# Tuning a minibinder against an archaeal NUDIX hydrolase

The target is a NUDIX hydrolase from Candidatus Bathyarchaeota archaeon.

Target sequence: MSRLYPELPIPGVAAVTVRGREVLLAERGKPPSLGKWGIPGGAVEVGETREEAVVREVFEETNVVVKPVELLTIFDSISRDDVGKVRHHYILFEYLCEYVSGEVLPGTDAPDARWVSIDDLGSVNIMPYTRRFIEMVLTERGLL

Starting minibinder, 73 residues: SDFDDDDDDEQDFRMYMNFVLQRLIKAIGSDDAEEILDKFERSFNKDKDKLFEAFEKFLETGDAKDLLDFLRQ

Predicted structure:
Amino acid sequence: MSRLYPELPIPGVAAVTVRGREVLLAERGKPPSLGKWGIPGGAVEVGETREEAVVREVFEETNVVVKPVELLTIFDSISRDDVGKVRHHYILFEYLCEYVSGEVLPGTDAPDARWVSIDDLGSVNIMPYTRRFIEMVLTERGLL
Amino acid sequence: SDFDDDDDDEQDFRMYMNFVLQRLIKAIGSDDAEEILDKFERSFNKDKDKLFEAFEKFLETGDAKDLLDFLRQ
Repeated sequence: MSRLYPELPIPGVAAVTVRGREVLLAERGKPPSLGKWGIPGGAVEVGETREEAVVREVFEETNVVVKPVELLTIFDSISRDDVGKVRHHYILFEYLCEYVSGEVLPGTDAPDARWVSIDDLGSVNIMPYTRRFIEMVLTERGLL
Repeated sequence: SDFDDDDDDEQDFRMYMNFVLQRLIKAIGSDDAEEILDKFERSFNKDKDKLFEAFEKFLETGDAKDLLDFLRQ
């Protein structure tokens, strides 16, 4: 993937999207993370605002139209390889989004996407601290 | 998604801990908020295992005292 070992930090966005008591998740479609689920997101493209990017990324992955309503946090996501070189470097803008329209359909290259009940998050193959992050956001909204 | 390439529990934990700390600092007031956030990165780089232990204890008990004491050292 062309985003490994970047020459510059990459601004990225991700969306915790809520509809009623459901959260929108997307399945990873490529190794090494194939089969894991997460919140939709991706890099900000040249010419986009962060909010335009999050709307585009959610739509591309899930066919759902959303509206960002809150910037939840900004996080420097930096990982290094075995010799200490920076392998990934994202500046992540994590948004709370609300559902606007659209029926969920996964992308054409086999990623799945679905609304997941907040009561079922524990049964989804999602990184444990990503799940805890989602749960804290839901608690702040009075849903947990 | 552009984030597919890395299955890194450590960065997931670090993101969540940063988010929790920002909320905790808001809840207890802001008189030393900048100091605590400053010390967050130093503690992660120096005493990562002890920081994980203090944070997990906070998550289990809901009592922030030991975590904040650790970060204020």

All structures and binding outcomes here are computed predictions, not measurements.

## Design 1

With p.Asp5Glu + p.Met15Arg + p.Glu56Met in place, the binder is predicted to outbind the starting sequence. Binder Arg15, in helix 1, keeps methionine's packing against target Phe75 and trades Phe133 for a salt bridge to Glu94 and a hydrogen bond to Thr130. In the binder's opening loop, Glu5 settles against target Leu4 and bonds through its backbone to Arg87. Met56, in helix 3, gives up bonds to target Tyr129 and Arg132. The individual contributions can't be separated, and all three carry forward as the parent sequence.

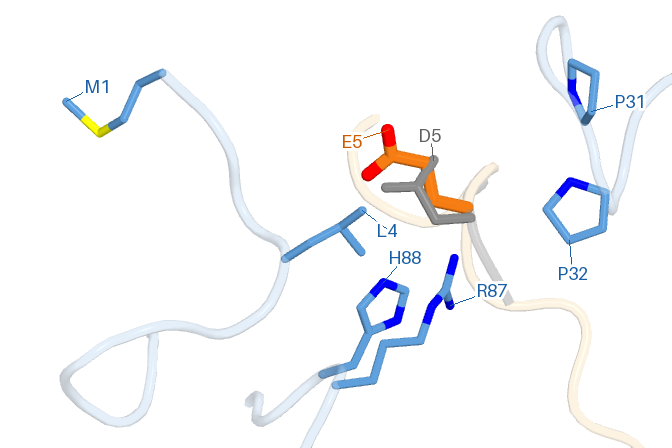
The p.Asp5Glu site near target Leu4, Arg87 and His88, with the old side chain gray, the new one orange and target residues blue. In every panel, a dashed line is a polar contact in that particular model; the text follows the consensus of the predictions, so the two can differ.

## Design 2

The p.Asp12Glu + p.Phe52Tyr variant shows poorer predicted binding than the parent sequence. Binder Glu12 still hydrogen-bonds to target Thr130 but loses aspartate's bonds to the backbone of Tyr129 and Thr130. Tyr52, in helix 3, only grazes target Tyr129, offering little in return. The pair is dropped.

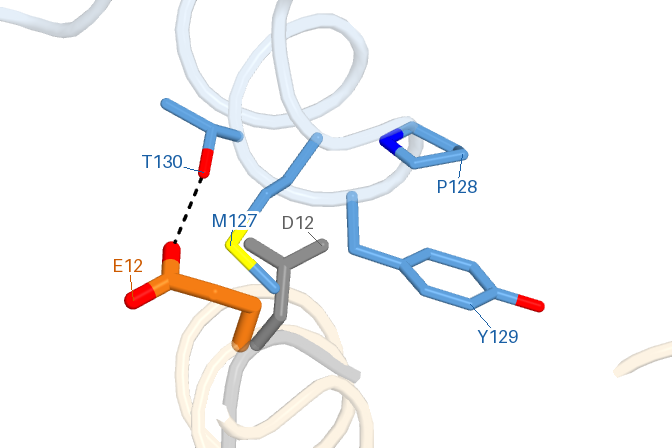
p.Asp12Glu beside target Met127, Tyr129 and Thr130.

## Design 3

Applying p.Gln11Met + p.Lys48Gln yields a binder predicted to be looser than the parent sequence. Binder Met11 lies along the target strand from Phe75 to Ser79, but cannot make glutamine's hydrogen bond to the Ile78 backbone. Binder Gln48 gains a bond to target Tyr129. The extra contacts may not repay the lost bond to the strand.

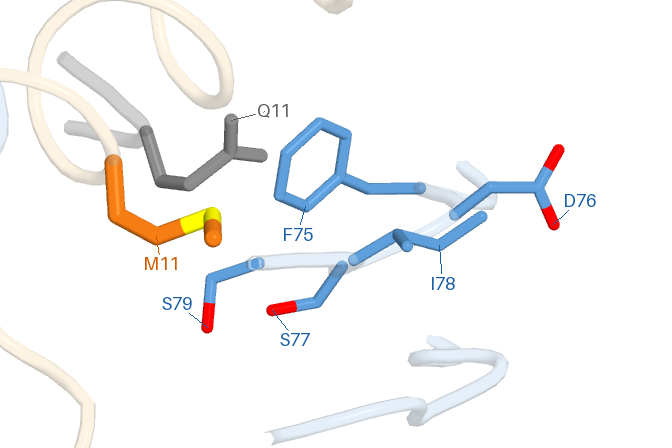
p.Gln11Met along target Phe75, Ser77, Ile78 and Ser79.

## Design 4

The expected effect of p.Phe19Asp + p.Phe52Trp on affinity is strongly detrimental, and the model cannot place the binder reliably. In the parent sequence, Phe19 sits among target Leu72, Thr73, Phe133, Met136 and Val137. Burying a charge in that greasy patch is probably costly, though the bulkier binder Trp52 may contribute.

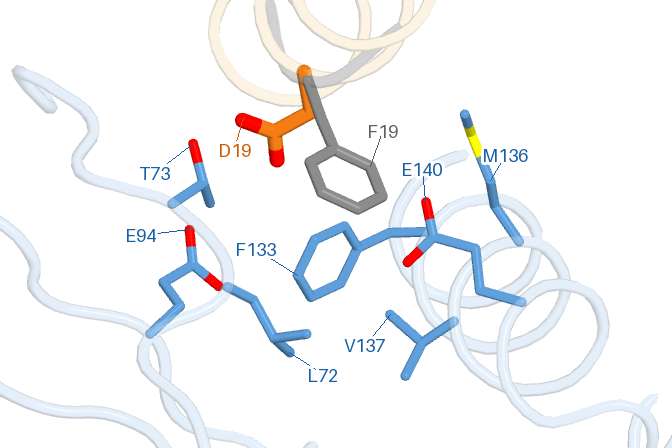
p.Phe19Asp laid onto the parent's pose, near target Leu72, Phe133, Met136 and Val137.

## Design 5

For p.Phe3Leu + p.Gln11Phe, the prediction is binding greatly weakened relative to the parent sequence. Binder Leu3 touches the same target residues as phenylalanine: Gly41, Gly42, Tyr90 and Leu92. Binder Phe11 packs against target Phe75, Ser77 and Leu92 but again forfeits the Ile78 backbone bond. The contacts alone don't explain so large a drop.

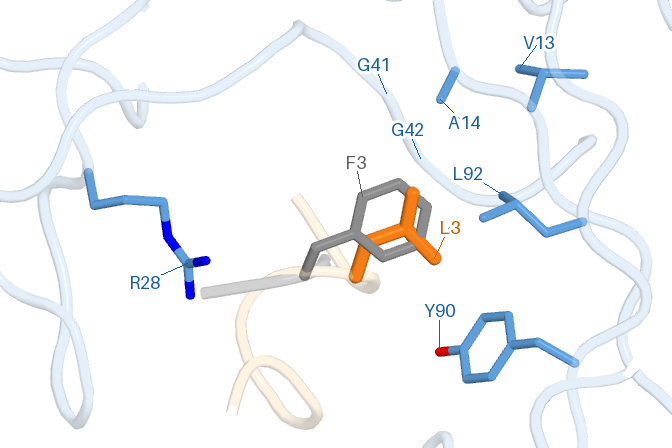
p.Phe3Leu among target Gly41, Gly42, Tyr90 and Leu92.

## Design 6

Variant p.Asp4Gln + p.Tyr16Phe is predicted to lower affinity. The parent's Asp4 forms a salt bridge with target Arg28 and hydrogen bonds to Gly29, Lys30 and Ser33. Neutral Gln4 exchanges that network for a backbone bond to target His88, a plausible cost. Binder Phe16 keeps target Tyr129 and swaps Arg132 and Phe133 for Met136.

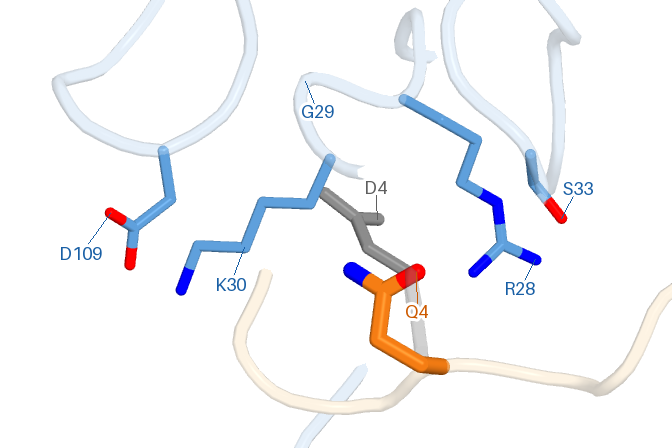
p.Asp4Gln near target Arg28, Gly29, Lys30 and Ser33.

## Design 7

With p.Asp12Glu + p.Tyr16Met in place, the binder appears in the model to outbind the parent sequence. Flexible binder Met16 packs against target Tyr129, Arg132 and Met136, while binder Asp49 gains a salt bridge to Arg132. Binder Glu12 holds on to target Met127, Tyr129 and Thr130.

Glu12 also featured in the weaker Design 2, so its partner substitution seems to matter, and methionine may suit this helical surface. Both substitutions join the parent sequence.

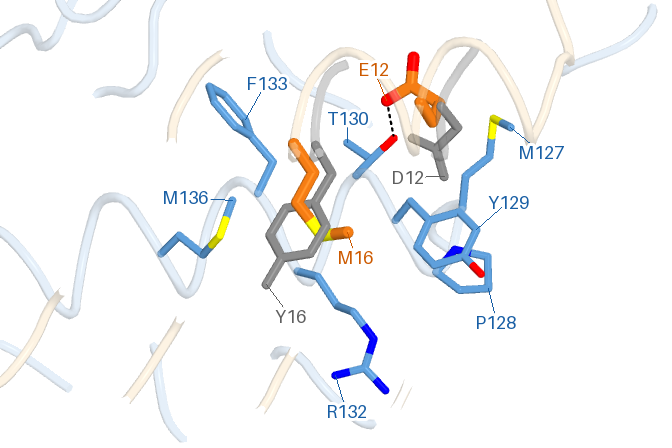
p.Asp12Glu + p.Tyr16Met against target Met127, Tyr129, Thr130, Arg132 and Met136.

## Design 8

The p.Gln11Met + p.Arg15Leu variant shows poorer computed binding than the new parent sequence. Binder Leu15 preserves the packing on target Phe75, Glu94 and Phe133, but has no charge to pair with Glu94. Binder Met11 gains nonpolar contacts and loses the bond to target Ile78. Both trade polar bonds for grease, which this region seems not to reward.

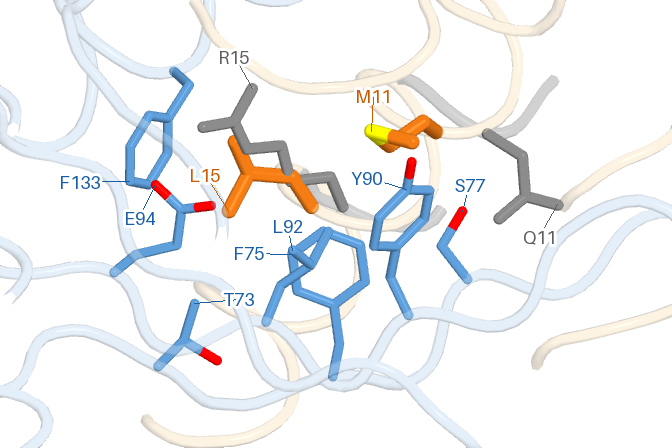
p.Gln11Met + p.Arg15Leu near target Phe75, Ser77, Leu92 and Glu94.

## Design 9

Introducing p.Met16Gly + p.Leu59Ala yields a looser predicted binder. In the parent sequence, Met16 in helix 1 and Leu59 in helix 3 both rest on target Met136. Their small replacements hardly reach the target, probably leaving that patch poorly covered. Glycine also tends to destabilize helices.

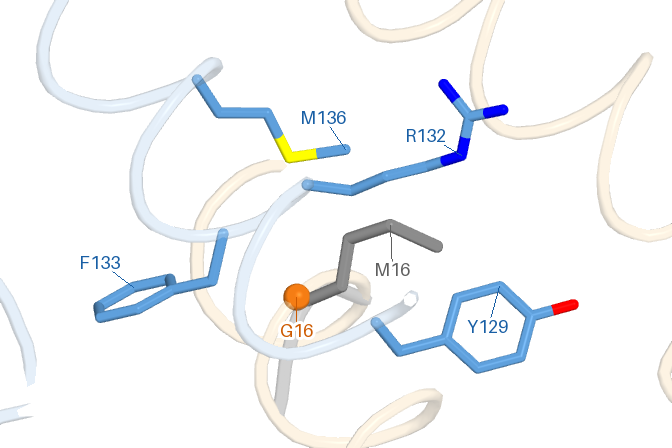
p.Met16Gly facing target Tyr129, Arg132, Phe133 and Met136.

## Design 10

The predicted effect of p.Asp4Phe + p.Phe19Pro on affinity is severely detrimental, and no dependable complex emerges. Binder Phe4 cannot form a salt bridge with target Arg28. Pro19 removes the ring from the hydrophobic patch and may kink the binder's first helix. Either could account for the loss.

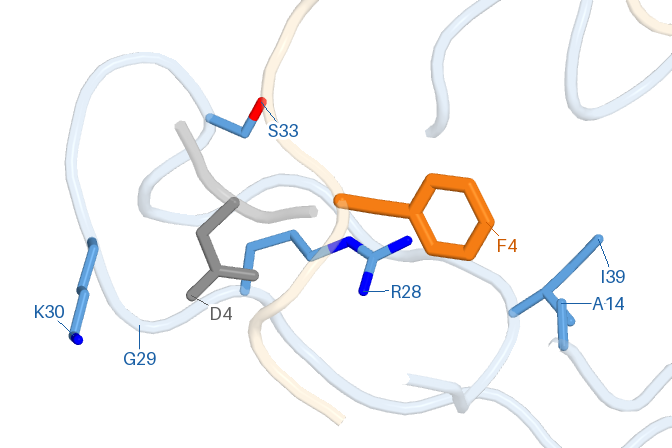
p.Asp4Phe laid onto the parent's pose, near target Arg28, Lys30 and Ser33.

## Design 11

For p.Ser1Ala + p.Arg23Gln, the model calls binding weakened relative to the parent sequence. Binder Ala1 loses serine's hydrogen bonds to target Arg28 and Gly41. Binder Gln23 still touches target Glu140, but without arginine's salt bridge or its bond to the Leu72 backbone. Losing polar anchors at both ends of this stretch is the likely cost.

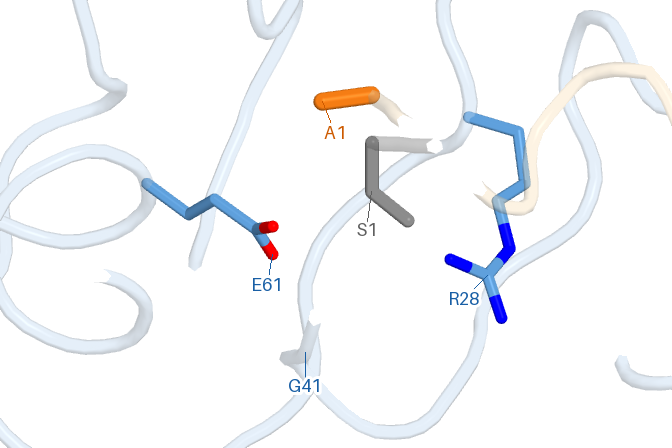
p.Ser1Ala near target Arg28, Gly41 and Glu61.

## Design 12

Variant p.Arg23Met + p.Met56Leu is predicted to lower affinity sharply, leaving the binding geometry uncertain. Binder Met23 has roughly arginine's reach but no charge for target Glu140. The parent's Met56 by now packs on target Glu135, Met136 and Thr139, where branched leucine may fit less well.

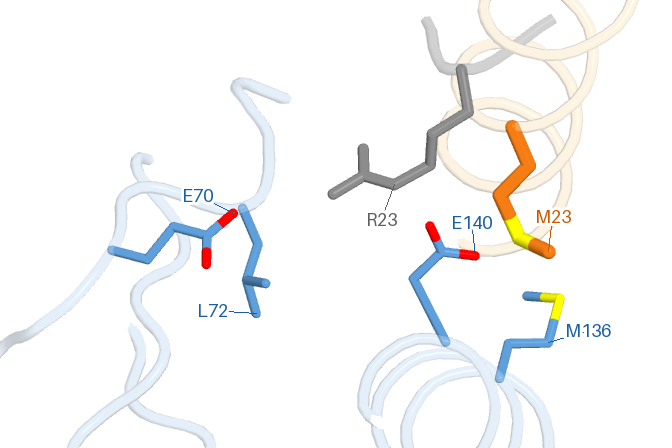
p.Arg23Met near target Glu70, Leu72 and Glu140.

## Design 13

With p.Glu12Ile + p.Val20Thr + p.Lys48Ser in place, the binder is expected to underperform the parent sequence by a wide margin. Binder Ile12 keeps target Tyr129 but cannot hydrogen-bond to Thr130. The more polar Thr20 loosens valine's contact with target Met136, and binder Ser48 remains peripheral. A nonpolar group at a polar site, and the reverse, could both hurt.

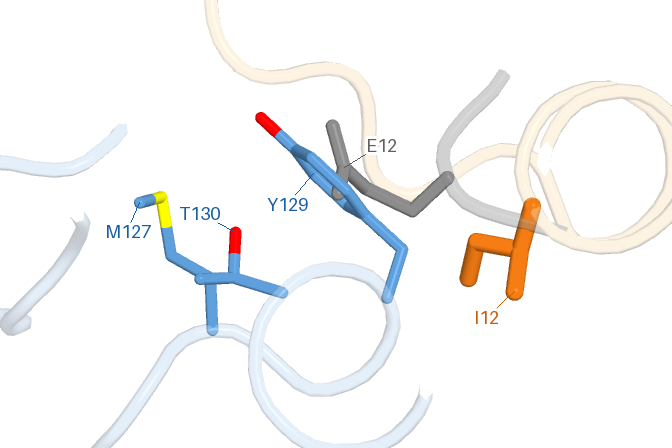
p.Glu12Ile beside target Met127, Tyr129 and Thr130.

## Design 14

The p.Arg15Tyr + p.Phe19Leu + p.Asp49Gln variant shows far poorer predicted binding, with no trustworthy placement. Binder Tyr15 and Gln49 remove the charges that paired with target Glu94 and Arg132, respectively. Binder Leu19 stays hydrophobic but may underfill phenylalanine's site. The blame cannot be divided.

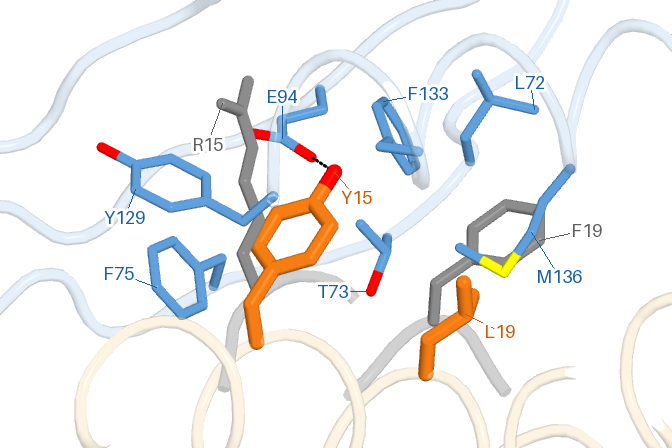
p.Arg15Tyr + p.Phe19Leu near target Leu72, Phe75, Glu94, Phe133 and Met136.

## Design 15

Applying p.Arg23Ser + p.Asp49Thr yields a much looser binder in the model. Binder Ser23 and Thr49 are short and neutral, and only brush their former salt-bridge partners, target Glu140 and Arg132. Binder Lys26 pairs with Glu140 instead, apparently without making up the loss.

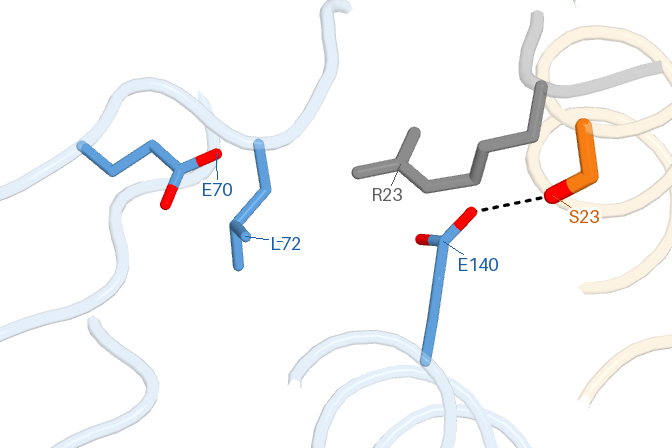
p.Arg23Ser near target Glu70, Leu72 and Glu140.

## Design 16

The computed effect of p.Asp4Asn + p.Gln22Leu on affinity is strongly detrimental. Binder Asn4 is close to aspartate in shape yet makes no lasting contact, suggesting that the charge holds it to target Arg28. Neighboring binder Ser1 and Asp2 lose bonds too. In helix 1, Leu22 cannot reproduce glutamine's hydrogen bonds to target Thr73 and the Ile74 backbone.

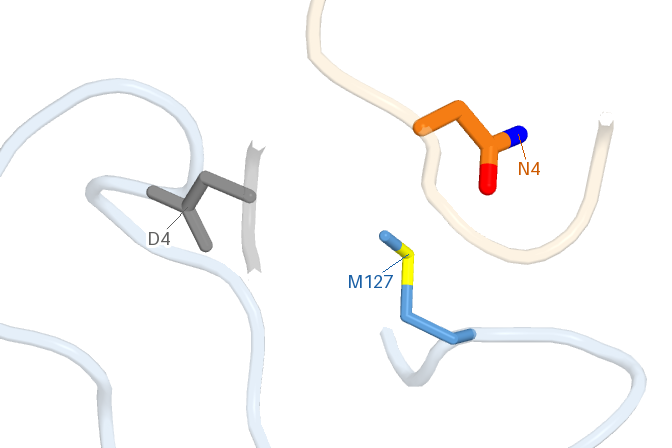
p.Asp4Asn with the old binder laid onto the new pose, showing target Met127.

## Design 17

For p.Asp6Lys + p.Arg15Met, predicted binding is weakened relative to the parent sequence, and the binder shifts on the target. Its Lys6 leaves target His88, perhaps repelled by nearby Arg87. Binder Met15 spreads over target Phe75 and the helix from Tyr129 to Met136, but loses the Glu94 salt bridge, which may help fix the binder's position.

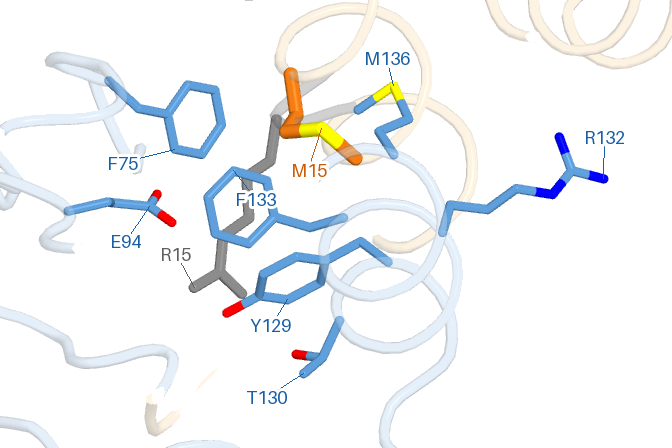
p.Arg15Met among target Phe75, Glu94, Tyr129, Phe133 and Met136.

## Design 18

Variant p.Phe13Tyr + p.Arg14Leu + p.Arg15Gly is predicted to lower affinity, and the binder again moves. Its Tyr13 keeps target Tyr129 and adds Met127, while its Leu14 retains target Phe75. Binder Gly15 loses both the packing and the Glu94 salt bridge, making it the likeliest cause.

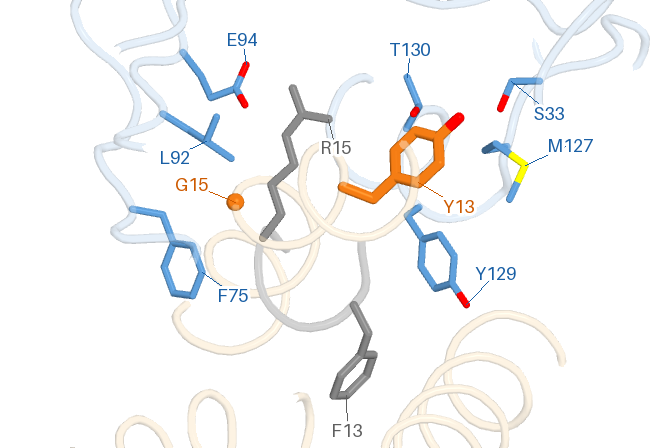
p.Phe13Tyr + p.Arg15Gly near target Phe75, Glu94, Met127 and Tyr129.

## Design 19

With p.Asp9Glu + p.Asn18Ser in place, the binder is predicted to outbind the parent sequence. The longer binder Glu9 packs on target Tyr129, which aspartate only skimmed. Binder Ser18 preserves asparagine's hydrogen bonds to target Thr73 and the Ile74 backbone, along with its Phe75 contact.

Elsewhere, binder Asp6 gains a salt bridge to target Arg87 and binder Arg15 regains target Thr130, though the binder's first two residues lose some contacts. The gain may come from these adjustments together, and both substitutions are kept.

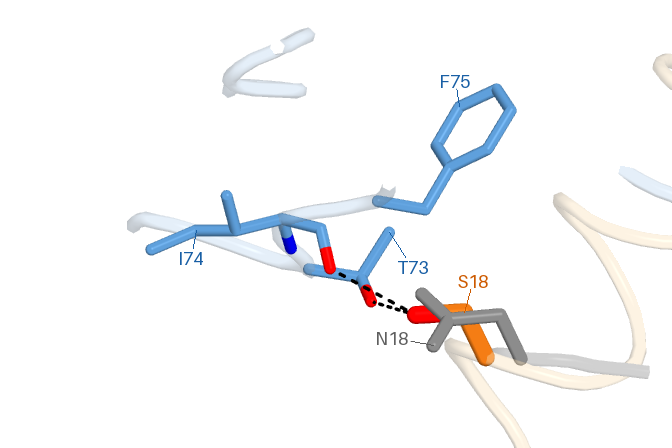
p.Asn18Ser beside target Thr73, Ile74 and Phe75.

## What the target wants

Design 19 is the best overall, with a confidently modelled interface and far better predicted binding than the start. It carries p.Asp5Glu + p.Asp9Glu + p.Asp12Glu + p.Met15Arg + p.Tyr16Met + p.Asn18Ser + p.Glu56Met.

Final sequence: SDFDEDDDEEQEFRRMMSFVLQRLIKAIGSDDAEEILDKFERSFNKDKDKLFEAFMKFLETGDAKDLLDFLRQ

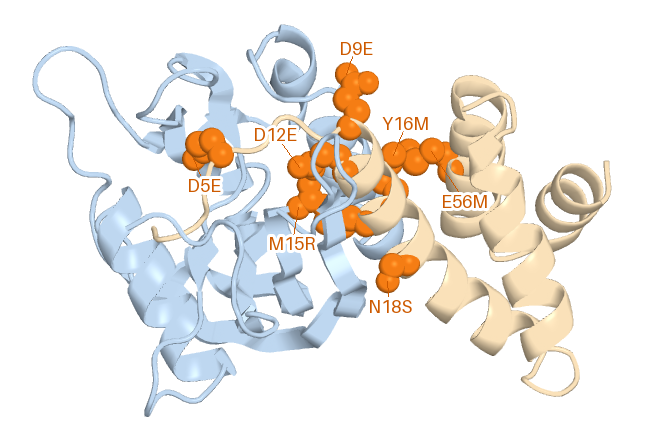
The final complex, with the target pale blue, the binder pale orange and side chains that differ from the start as orange spheres.

Every design changes several residues, so preferences at single positions are inferences.

The predictions favor a hydrophobic center. Binder Phe19 fills the patch around target Leu72, Phe133, Met136 and Val137. Binder Met16, Val20, Phe52, Phe55, Met56 and Leu59 cover target Met136, while binder Glu9 and Phe13 rest against target Tyr129.

Around that center, they favor matched charges: binder Arg15 with target Glu94, binder Arg23 with target Glu70 and Glu140, and binder Asp49 with target Arg132. They also favor hydrogen-bonding side chains at binder positions 11 and 18, facing the target's strand backbone, and an acidic one at 12, facing target Thr130.

In the binder's opening loop, the predictions favor keeping Phe3 against target Gly41, Gly42 and Tyr90, and acidic Asp2 and Asp6 opposite target Arg3 and Arg87. Every design replacing binder Asp4 fares worse, although that residue is not among the final interface contacts.

They disfavor replacing binder Phe19, shrinking the side chains over target Met136, neutralizing salt bridges, and trading hydrogen bonds to the target's strand for extra nonpolar contact.